The target is a bacterial protein containing an L,D-transpeptidase catalytic domain. Its binding site is formed largely by loops and short helices, where exposed backbone and several acidic side chains lie among nonpolar ones.

Target sequence: MQTSGRLGIKPSERLLVVRIDTQTMQFFHRGNLLRSFVISTSRRPPSNVKDSLGTPRGLHEISERIGAGQPPGMVFKGRVPTGRHFSELPDADQRPNLITSRILRLRGLEPGVNRGGDVDTWERLVYIHGTNQESGLGTPMSHGCVLMRNLEIIGLYEEVRAGDLVWIE

Starting minibinder, of 81 residues: MSEEEVKEFVEEMRSLILDSLYWIIQLMKRNNVDPEDIEKLMKLFKRVKYEKLDKKELKKVAKEMMKIYRKNAGKLTFEER

The two are predicted to dock like this:
Amino acid sequence: MQTSGRLGIKPSERLLVVRIDTQTMQFFHRGNLLRSFVISTSRRPPSNVKDSLGTPRGLHEISERIGAGQPPGMVFKGRVPTGRHFSELPDADQRPNLITSRILRLRGLEPGVNRGGDVDTWERLVYIHGTNQESGLGTPMSHGCVLMRNLEIIGLYEEVRAGDLVWIE
Amino acid sequence: MSEEEVKEFVEEMRSLILDSLYWIIQLMKRNNVDPEDIEKLMKLFKRVKYEKLDKKELKKVAKEMMKIYRKNAGKLTFEER
Repeated sequence: MQTSGRLGIKPSERLLVVRIDTQTMQFFHRGNLLRSFVISTSRRPPSNVKDSLGTPRGLHEISERIGAGQPPGMVFKGRVPTGRHFSELPDADQRPNLITSRILRLRGLEPGVNRGGDVDTWERLVYIHGTNQESGLGTPMSHGCVLMRNLEIIGLYEEVRAGDLVWIE
Repeated sequence: MSEEEVKEFVEEMRSLILDSLYWIIQLMKRNNVDPEDIEKLMKLFKRVKYEKLDKKELKKVAKEMMKIYRKNAGKLTFEER
């Protein structure tokens, strides 16, 4: 396991810590824990490898915040809002885990570990995002992304900025 | 789909619609949106919270909610540019 201190990267003012083993995420500001979230990561074992569908480990940053102004439950196709609330969709289209509300796109900060080549978190399109399956949070169920309750990611979205650090362990 | 799975699906849909309505109502109040549109949303919230709506009715509520939201989207202010 690698930490910001071990890599010589100084602690950021804001830090998110994702703990795969407990399916939780902690939000720190200047070293103080402000909030904890129940989240879900991949149903597959953790992995930094392209096409593994595992949640990647290590030090990341938020590269983009997407979805400002969208209401809770707005469905995204990739990174583009569809204009539809998930509950407007046909039942069959509501069964998969959908990207909803907000997207925080992750970029790896560790060359050869989660940046570059076939281990690049950003190229794998790994996000922290809302989900239409909030009742399943707390158990691994995604295909690599980190899932949050919709109102919680909306609140977090307002408190974080591009460049803020995200540690996944 | 089992009867229990259908019930859980409908309950999740109901819960998320309530959260969406609540958030939208608070946002519109802060932005001086037309009181008639806020009242419409509040009526939808009360329907979803206090009536036993099926999936079809919940979908109709979601569609009306989003129609009202889109009508007022230009008046809403969000975080920085």

The binder meets this site mainly through its first and third helices. All structures and effects on binding described here are computed, and none has been measured.

In the first round, Glu12 to Gln, Ala62 to Leu and Met65 to Leu are together predicted to be severely damaging. Gln12 still hydrogen bonds to the target's Ser135 side chain but loses the backbone bonds to Glu134 and Ser135. Leu65 gives up the target's His85, which the bulkier Leu62 now touches. Any of these changes could be responsible, and the starting design remains the current lead.

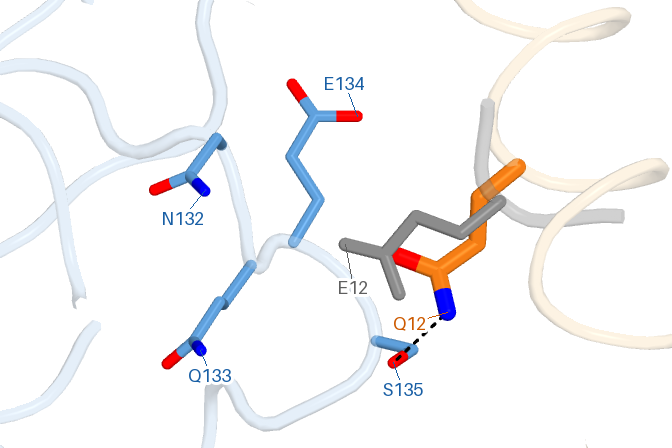
Glu12 to Gln beside target Asn132 to Ser135, with the old side chain gray, the new one orange and target residues blue. Dashes in these pictures mark polar contacts in a single prediction; the text follows the consensus of the predictions, so the two can differ.

Phe9 to Gln, Glu12 to Asn and Tyr69 to Trp are expected to help, and are carried forward. The short Asn12 amide bonds to the target backbone at Asn132, Glu134 and Ser135, and removes a negative charge near Glu134. This may outweigh the loss of Phe9's packing on target Gln94 and of Tyr69's bond to target Gly69. Trp69 still rests on target Pro71.

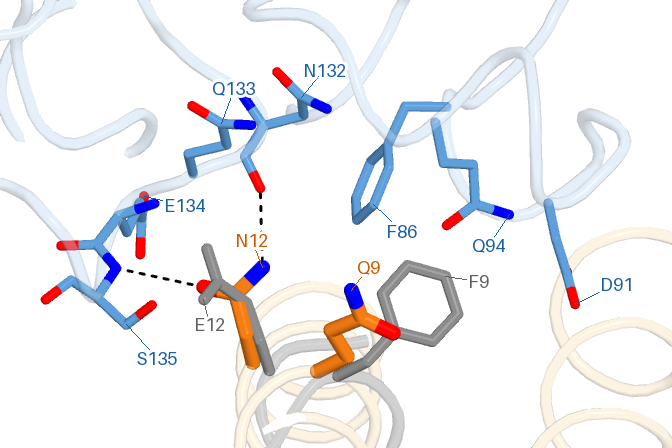
Glu12 to Asn and Phe9 to Gln, with target Gln94 and Asn132 to Ser135.

Leu16 to Gly with Phe78 to Tyr is predicted to be advantageous, and both join the current lead. Gly16 gives up most of leucine's packing against target Phe86, Asn132, Glu134 and Asn150, while Tyr78 loses target Gly69. These losses do not explain the gain. Removing bulk may let the first helix settle differently, since binder Glu8 now bonds to target Ser135, and Gln9 to the backbone of target Asp91.

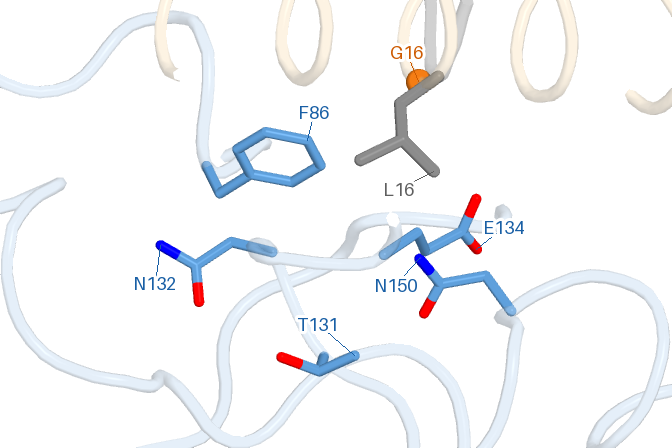
Leu16 to Gly among target Phe86, Asn132, Glu134 and Asn150.

The next substitutions, Gln9 to Ile, Lys55 to Arg and Lys59 to Arg, are predicted to be tolerated. Both arginines preserve the salt bridges to target Asp91, and Ile9 packs on Gln94 without glutamine's hydrogen bond. With no net gain, the current lead stands.

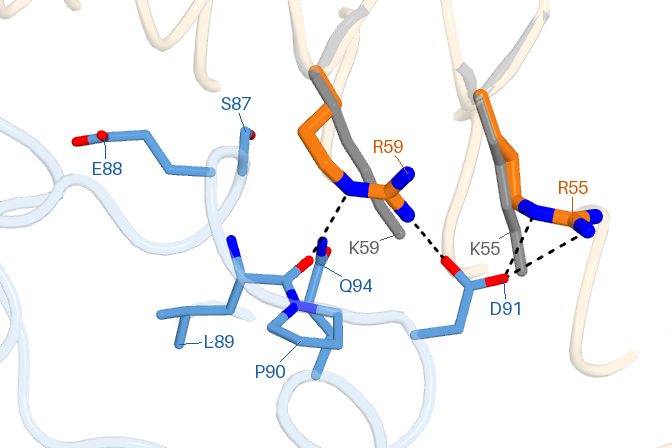
Lys55 to Arg and Lys59 to Arg around target Asp91.

Lys59 to Asn, Lys63 to Tyr and Glu80 to Leu are expected neither to help nor to hurt, and are not kept. Asn59 trades its salt bridge for bonds to the target backbone from Ser87 to Leu89, a plausibly even exchange. Tyr63 and Leu80 only graze the target.

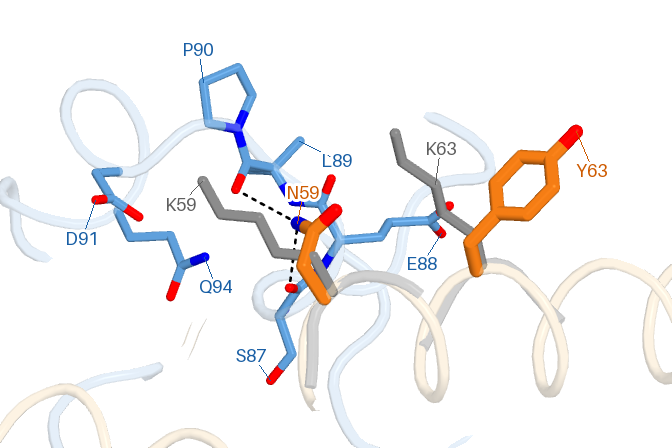
Lys59 to Asn and Lys63 to Tyr near target Ser87 to Asp91.

Met1 to Arg and Ile24 to Leu likewise leave predicted binding about the same, and are set aside. Arg1 brings a like charge close to target Arg95, and Leu24 largely withdraws from target Pro71, so neither original contact appears critical.

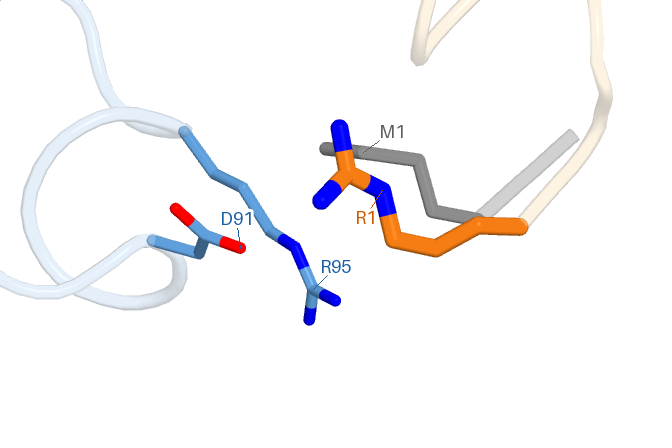
Met1 to Arg beside target Asp91 and Arg95.

Combining Lys55 to Leu, Met66 to Gly and Arg81 to Glu is predicted to be tolerated, without displacing the current lead. A salt bridge to target Asp91 disappears, as does Met66's packing on Pro71 and His85, though a new bond from the binder's Gly16 backbone to His85 may compensate. Position 81 remains at the fringe.

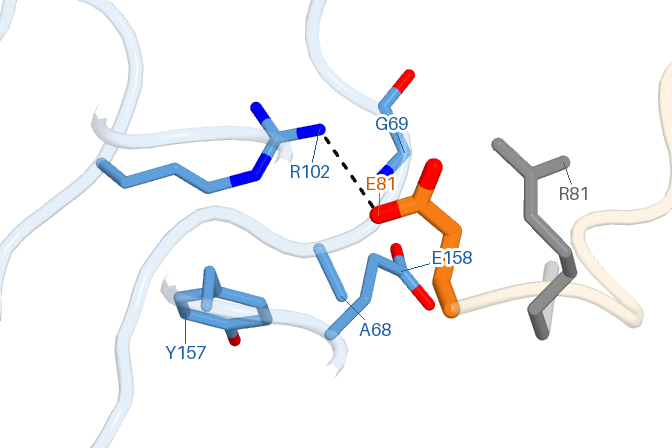
Arg81 to Glu near target Arg102 and Glu158.

Met13 to Tyr, Ala62 to Leu and Met65 to Thr are expected to hurt badly, and are discarded. Tyr13 adds a hydrogen bond to target Gln94, but Leu62 again presses on target His85 while residue 65 loses it. The repeated pattern suggests that enlarging Ala62, losing the Met65 contact, or both, disturbs the fit.

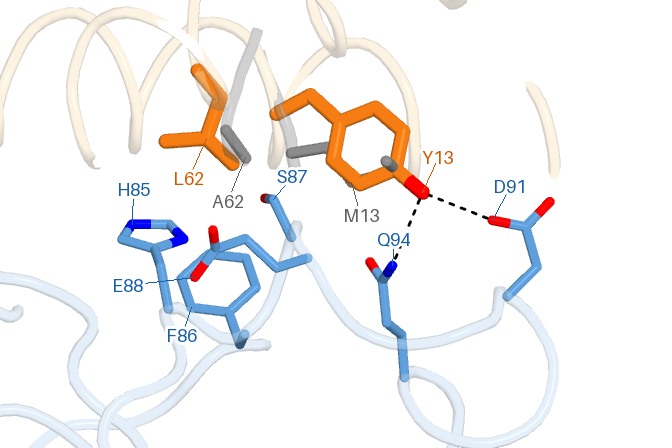
Met13 to Tyr and Ala62 to Leu around target His85, Ser87 and Gln94.

Lys55 to Arg and Lys59 to Arg, now with Met66 to Phe, are predicted to be neutral and are not adopted. The bridges to target Asp91 persist, and Phe66 extends methionine's packing to target Met74, Gly83 and Arg84. There is room for a ring here, but no evident reward.

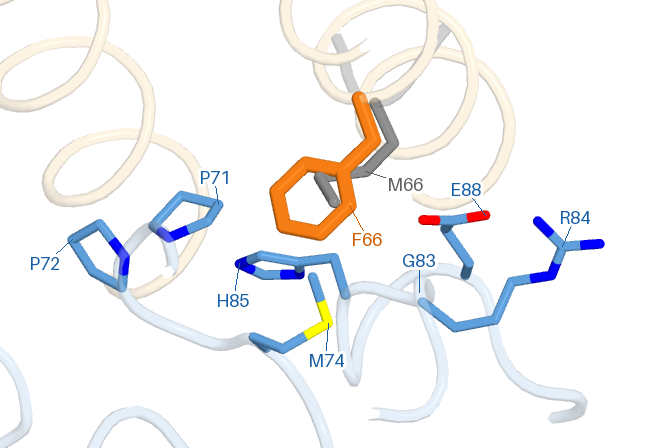
Met66 to Phe against target Pro71, Met74 and Gly83 to His85.

Glu8 to Arg with Asp19 to Glu is predicted to be tolerated, leaving the current lead in place. Arg8 loses the hydrogen bond to target Ser135, which therefore seems dispensable. Glu19, like the aspartate, packs on target Leu151 and holds a negative charge near Glu134.

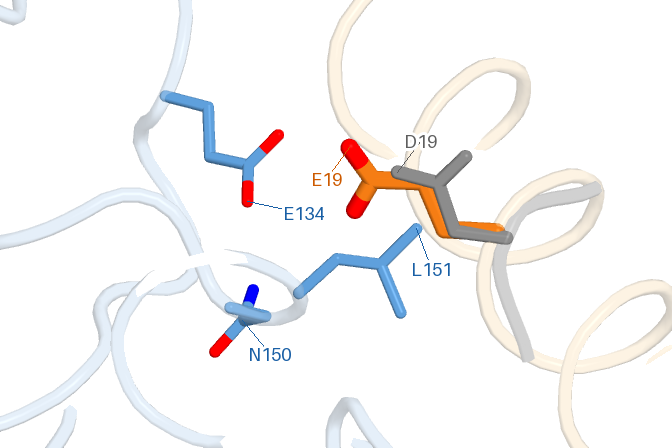
Asp19 to Glu beside target Glu134 and Leu151.

Asn12 to Glu, Ile17 to Asn and Lys59 to Thr are predicted to be highly damaging, and are rejected. The binder shifts to a different pose, in which Glu12 has no stable contact, Asn17 leaves target Ser87 and Thr59 lacks the Asp91 bridge. Because position 59 accepted a neutral residue earlier, positions 12 and 17 are the likelier causes.

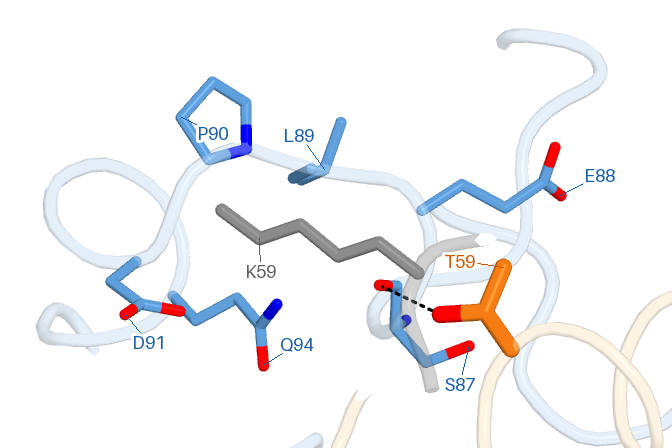
Lys59 to Thr near target Ser87, Glu88 and Asp91.

Gln9 to Asn, Met13 to Asn and Met66 to Lys are expected to hurt, so the current lead holds. Lys66 swaps nonpolar packing for a salt bridge to target Glu88, and Asn13 bonds to Gln94. However, the shorter Asn9 scarcely reaches the target, and binder Asn12 loses its bond to the Glu134 backbone. The new polar contacts apparently do not cover these losses.

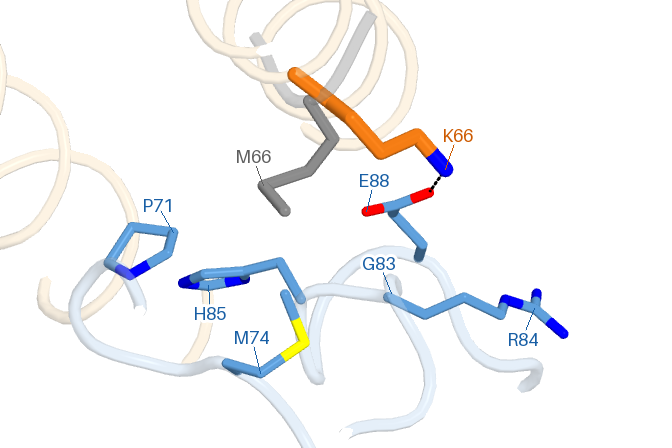
Met66 to Lys among target Pro71, His85 and Glu88.

No appreciable change is predicted for Glu8 to Ser, Asp19 to Glu and Arg81 to His, and none is retained. Ser8 keeps the bond to target Ser135, Glu19 reaches Arg149, and His81 bonds to the Glu158 backbone. Such exposed polar contacts may gain little over contacts with water.

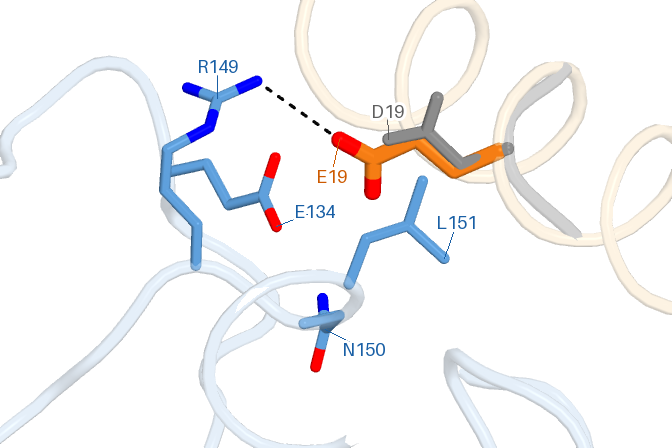
Asp19 to Glu with target Glu134, Arg149 and Leu151.

Asp19 to Leu, Met65 to His and Arg81 to Asn are predicted to be tolerated, and the current lead is unchanged. Leu19 removes the like charge beside target Glu134 and packs on Pro72, Asn150 and Leu151, while Asn81 bonds through its backbone to target Arg65. Binder His65 keeps methionine's contact with target His85, unlike the leucine and threonine tried earlier.

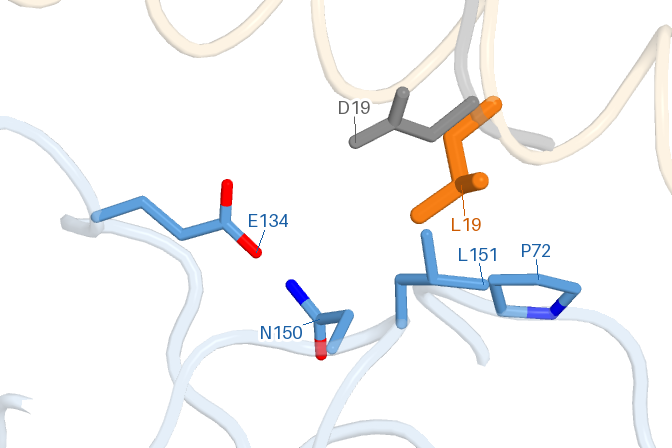
Asp19 to Leu among target Pro72, Glu134, Asn150 and Leu151.

Met1 to His, Ile17 to Tyr and Asp19 to Val are expected to hurt considerably, and are dropped. His1 bonds to target Arg95 and Val19 packs on Pro72 and Leu151, both at positions that have accepted change. Suspicion thus falls on Tyr17, whose ring pushes against target His85 and Ser87 and may displace the first helix, as binder Glu8 and Gln9 both lose hydrogen bonds.

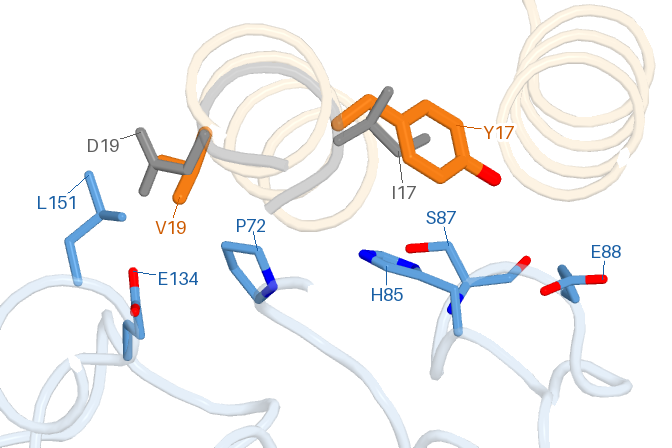
Asp19 to Val and Ile17 to Tyr, with target Pro72, His85, Ser87 and Leu151.

Ser15 to Gly with Ala62 to Asp is predicted to be severely damaging and is not kept. No reliable pose emerges, so any explanation is tentative. Asp62 would put a carboxylate against target Ser87 and the acidic Glu88, while a second glycine next to Gly16 could destabilize the binder's first helix.

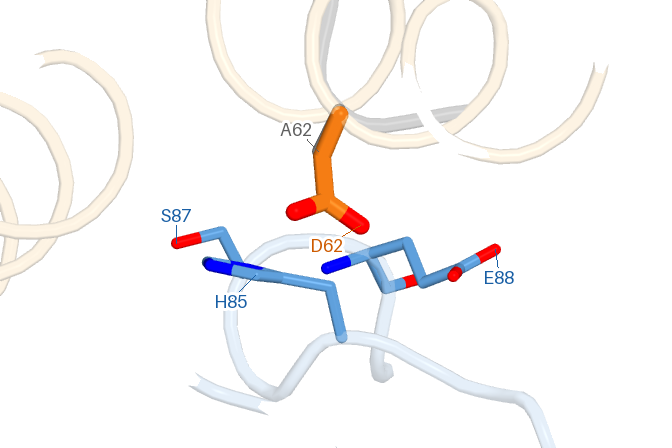
Ala62 to Asp, laid onto the earlier design's pose, beside target His85, Ser87 and Glu88.

Gln9 to His, Met13 to Arg and Trp69 to Tyr are predicted to be damaging. Tyr69 regains its bond to target Gly69, but His9 moves from Asp91 and Gln94 to Arg95. Arg13 forms a salt bridge with target Asp91 as binder Lys59 loses its own, so it may merely replace an existing interaction.

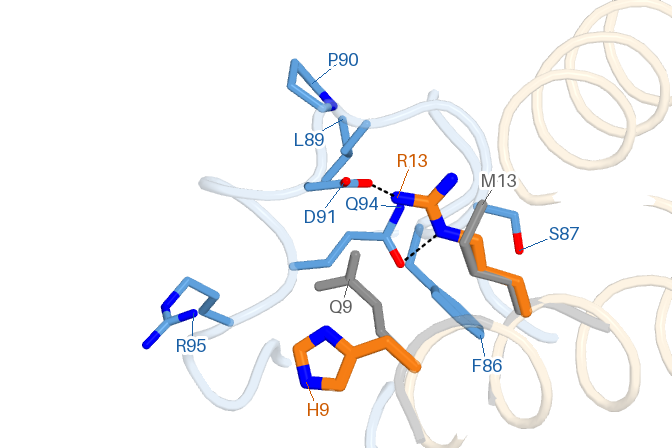
Met13 to Arg and Gln9 to His near target Asp91, Gln94 and Arg95.

The best design overall is therefore the one from the third round, carrying Gln9, Asn12, Gly16, Trp69 and Tyr78. Its interface is modelled with confidence, and its predicted binding is far better than that of the starting design.

Final sequence: MSEEEVKEQVENMRSGILDSLYWIIQLMKRNNVDPEDIEKLMKLFKRVKYEKLDKKELKKVAKEMMKIWRKNAGKLTYEER

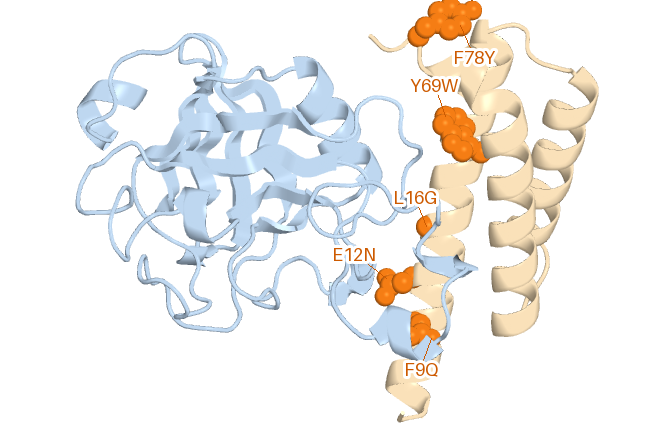
The final complex, with the target pale blue, the binder pale orange and side chains that differ from the start as orange spheres.

The predictions favor a binder that fits closely around the target's His85 to Glu88 and bonds to its backbone at Glu134 and Ser135, although no substitution was tested alone. On the first helix, this means a short amide at position 12, minimal bulk at 16, and medium-sized nonpolar residues at 13 and 17 against target Ser87. Binder Ser20, which bonds to Pro72 and His85, and Trp23, which covers Gln70 to Pro72, appear central but were never varied. On the third helix, the predictions favor alanine at 62, a residue that reaches target His85 at 65, an aromatic ring on Pro71 at 69, and a positive charge near Asp91 from either 55 or 59.

Binder positions 1, 8, 19 and 81 accept varied chemistry, and extra contacts there bring no predicted gain. The changes to avoid are those that accompany the predicted losses: bulk or negative charge at 62, loss of the His85 contact at 65, and aromatic or polar replacements at 13 and 17.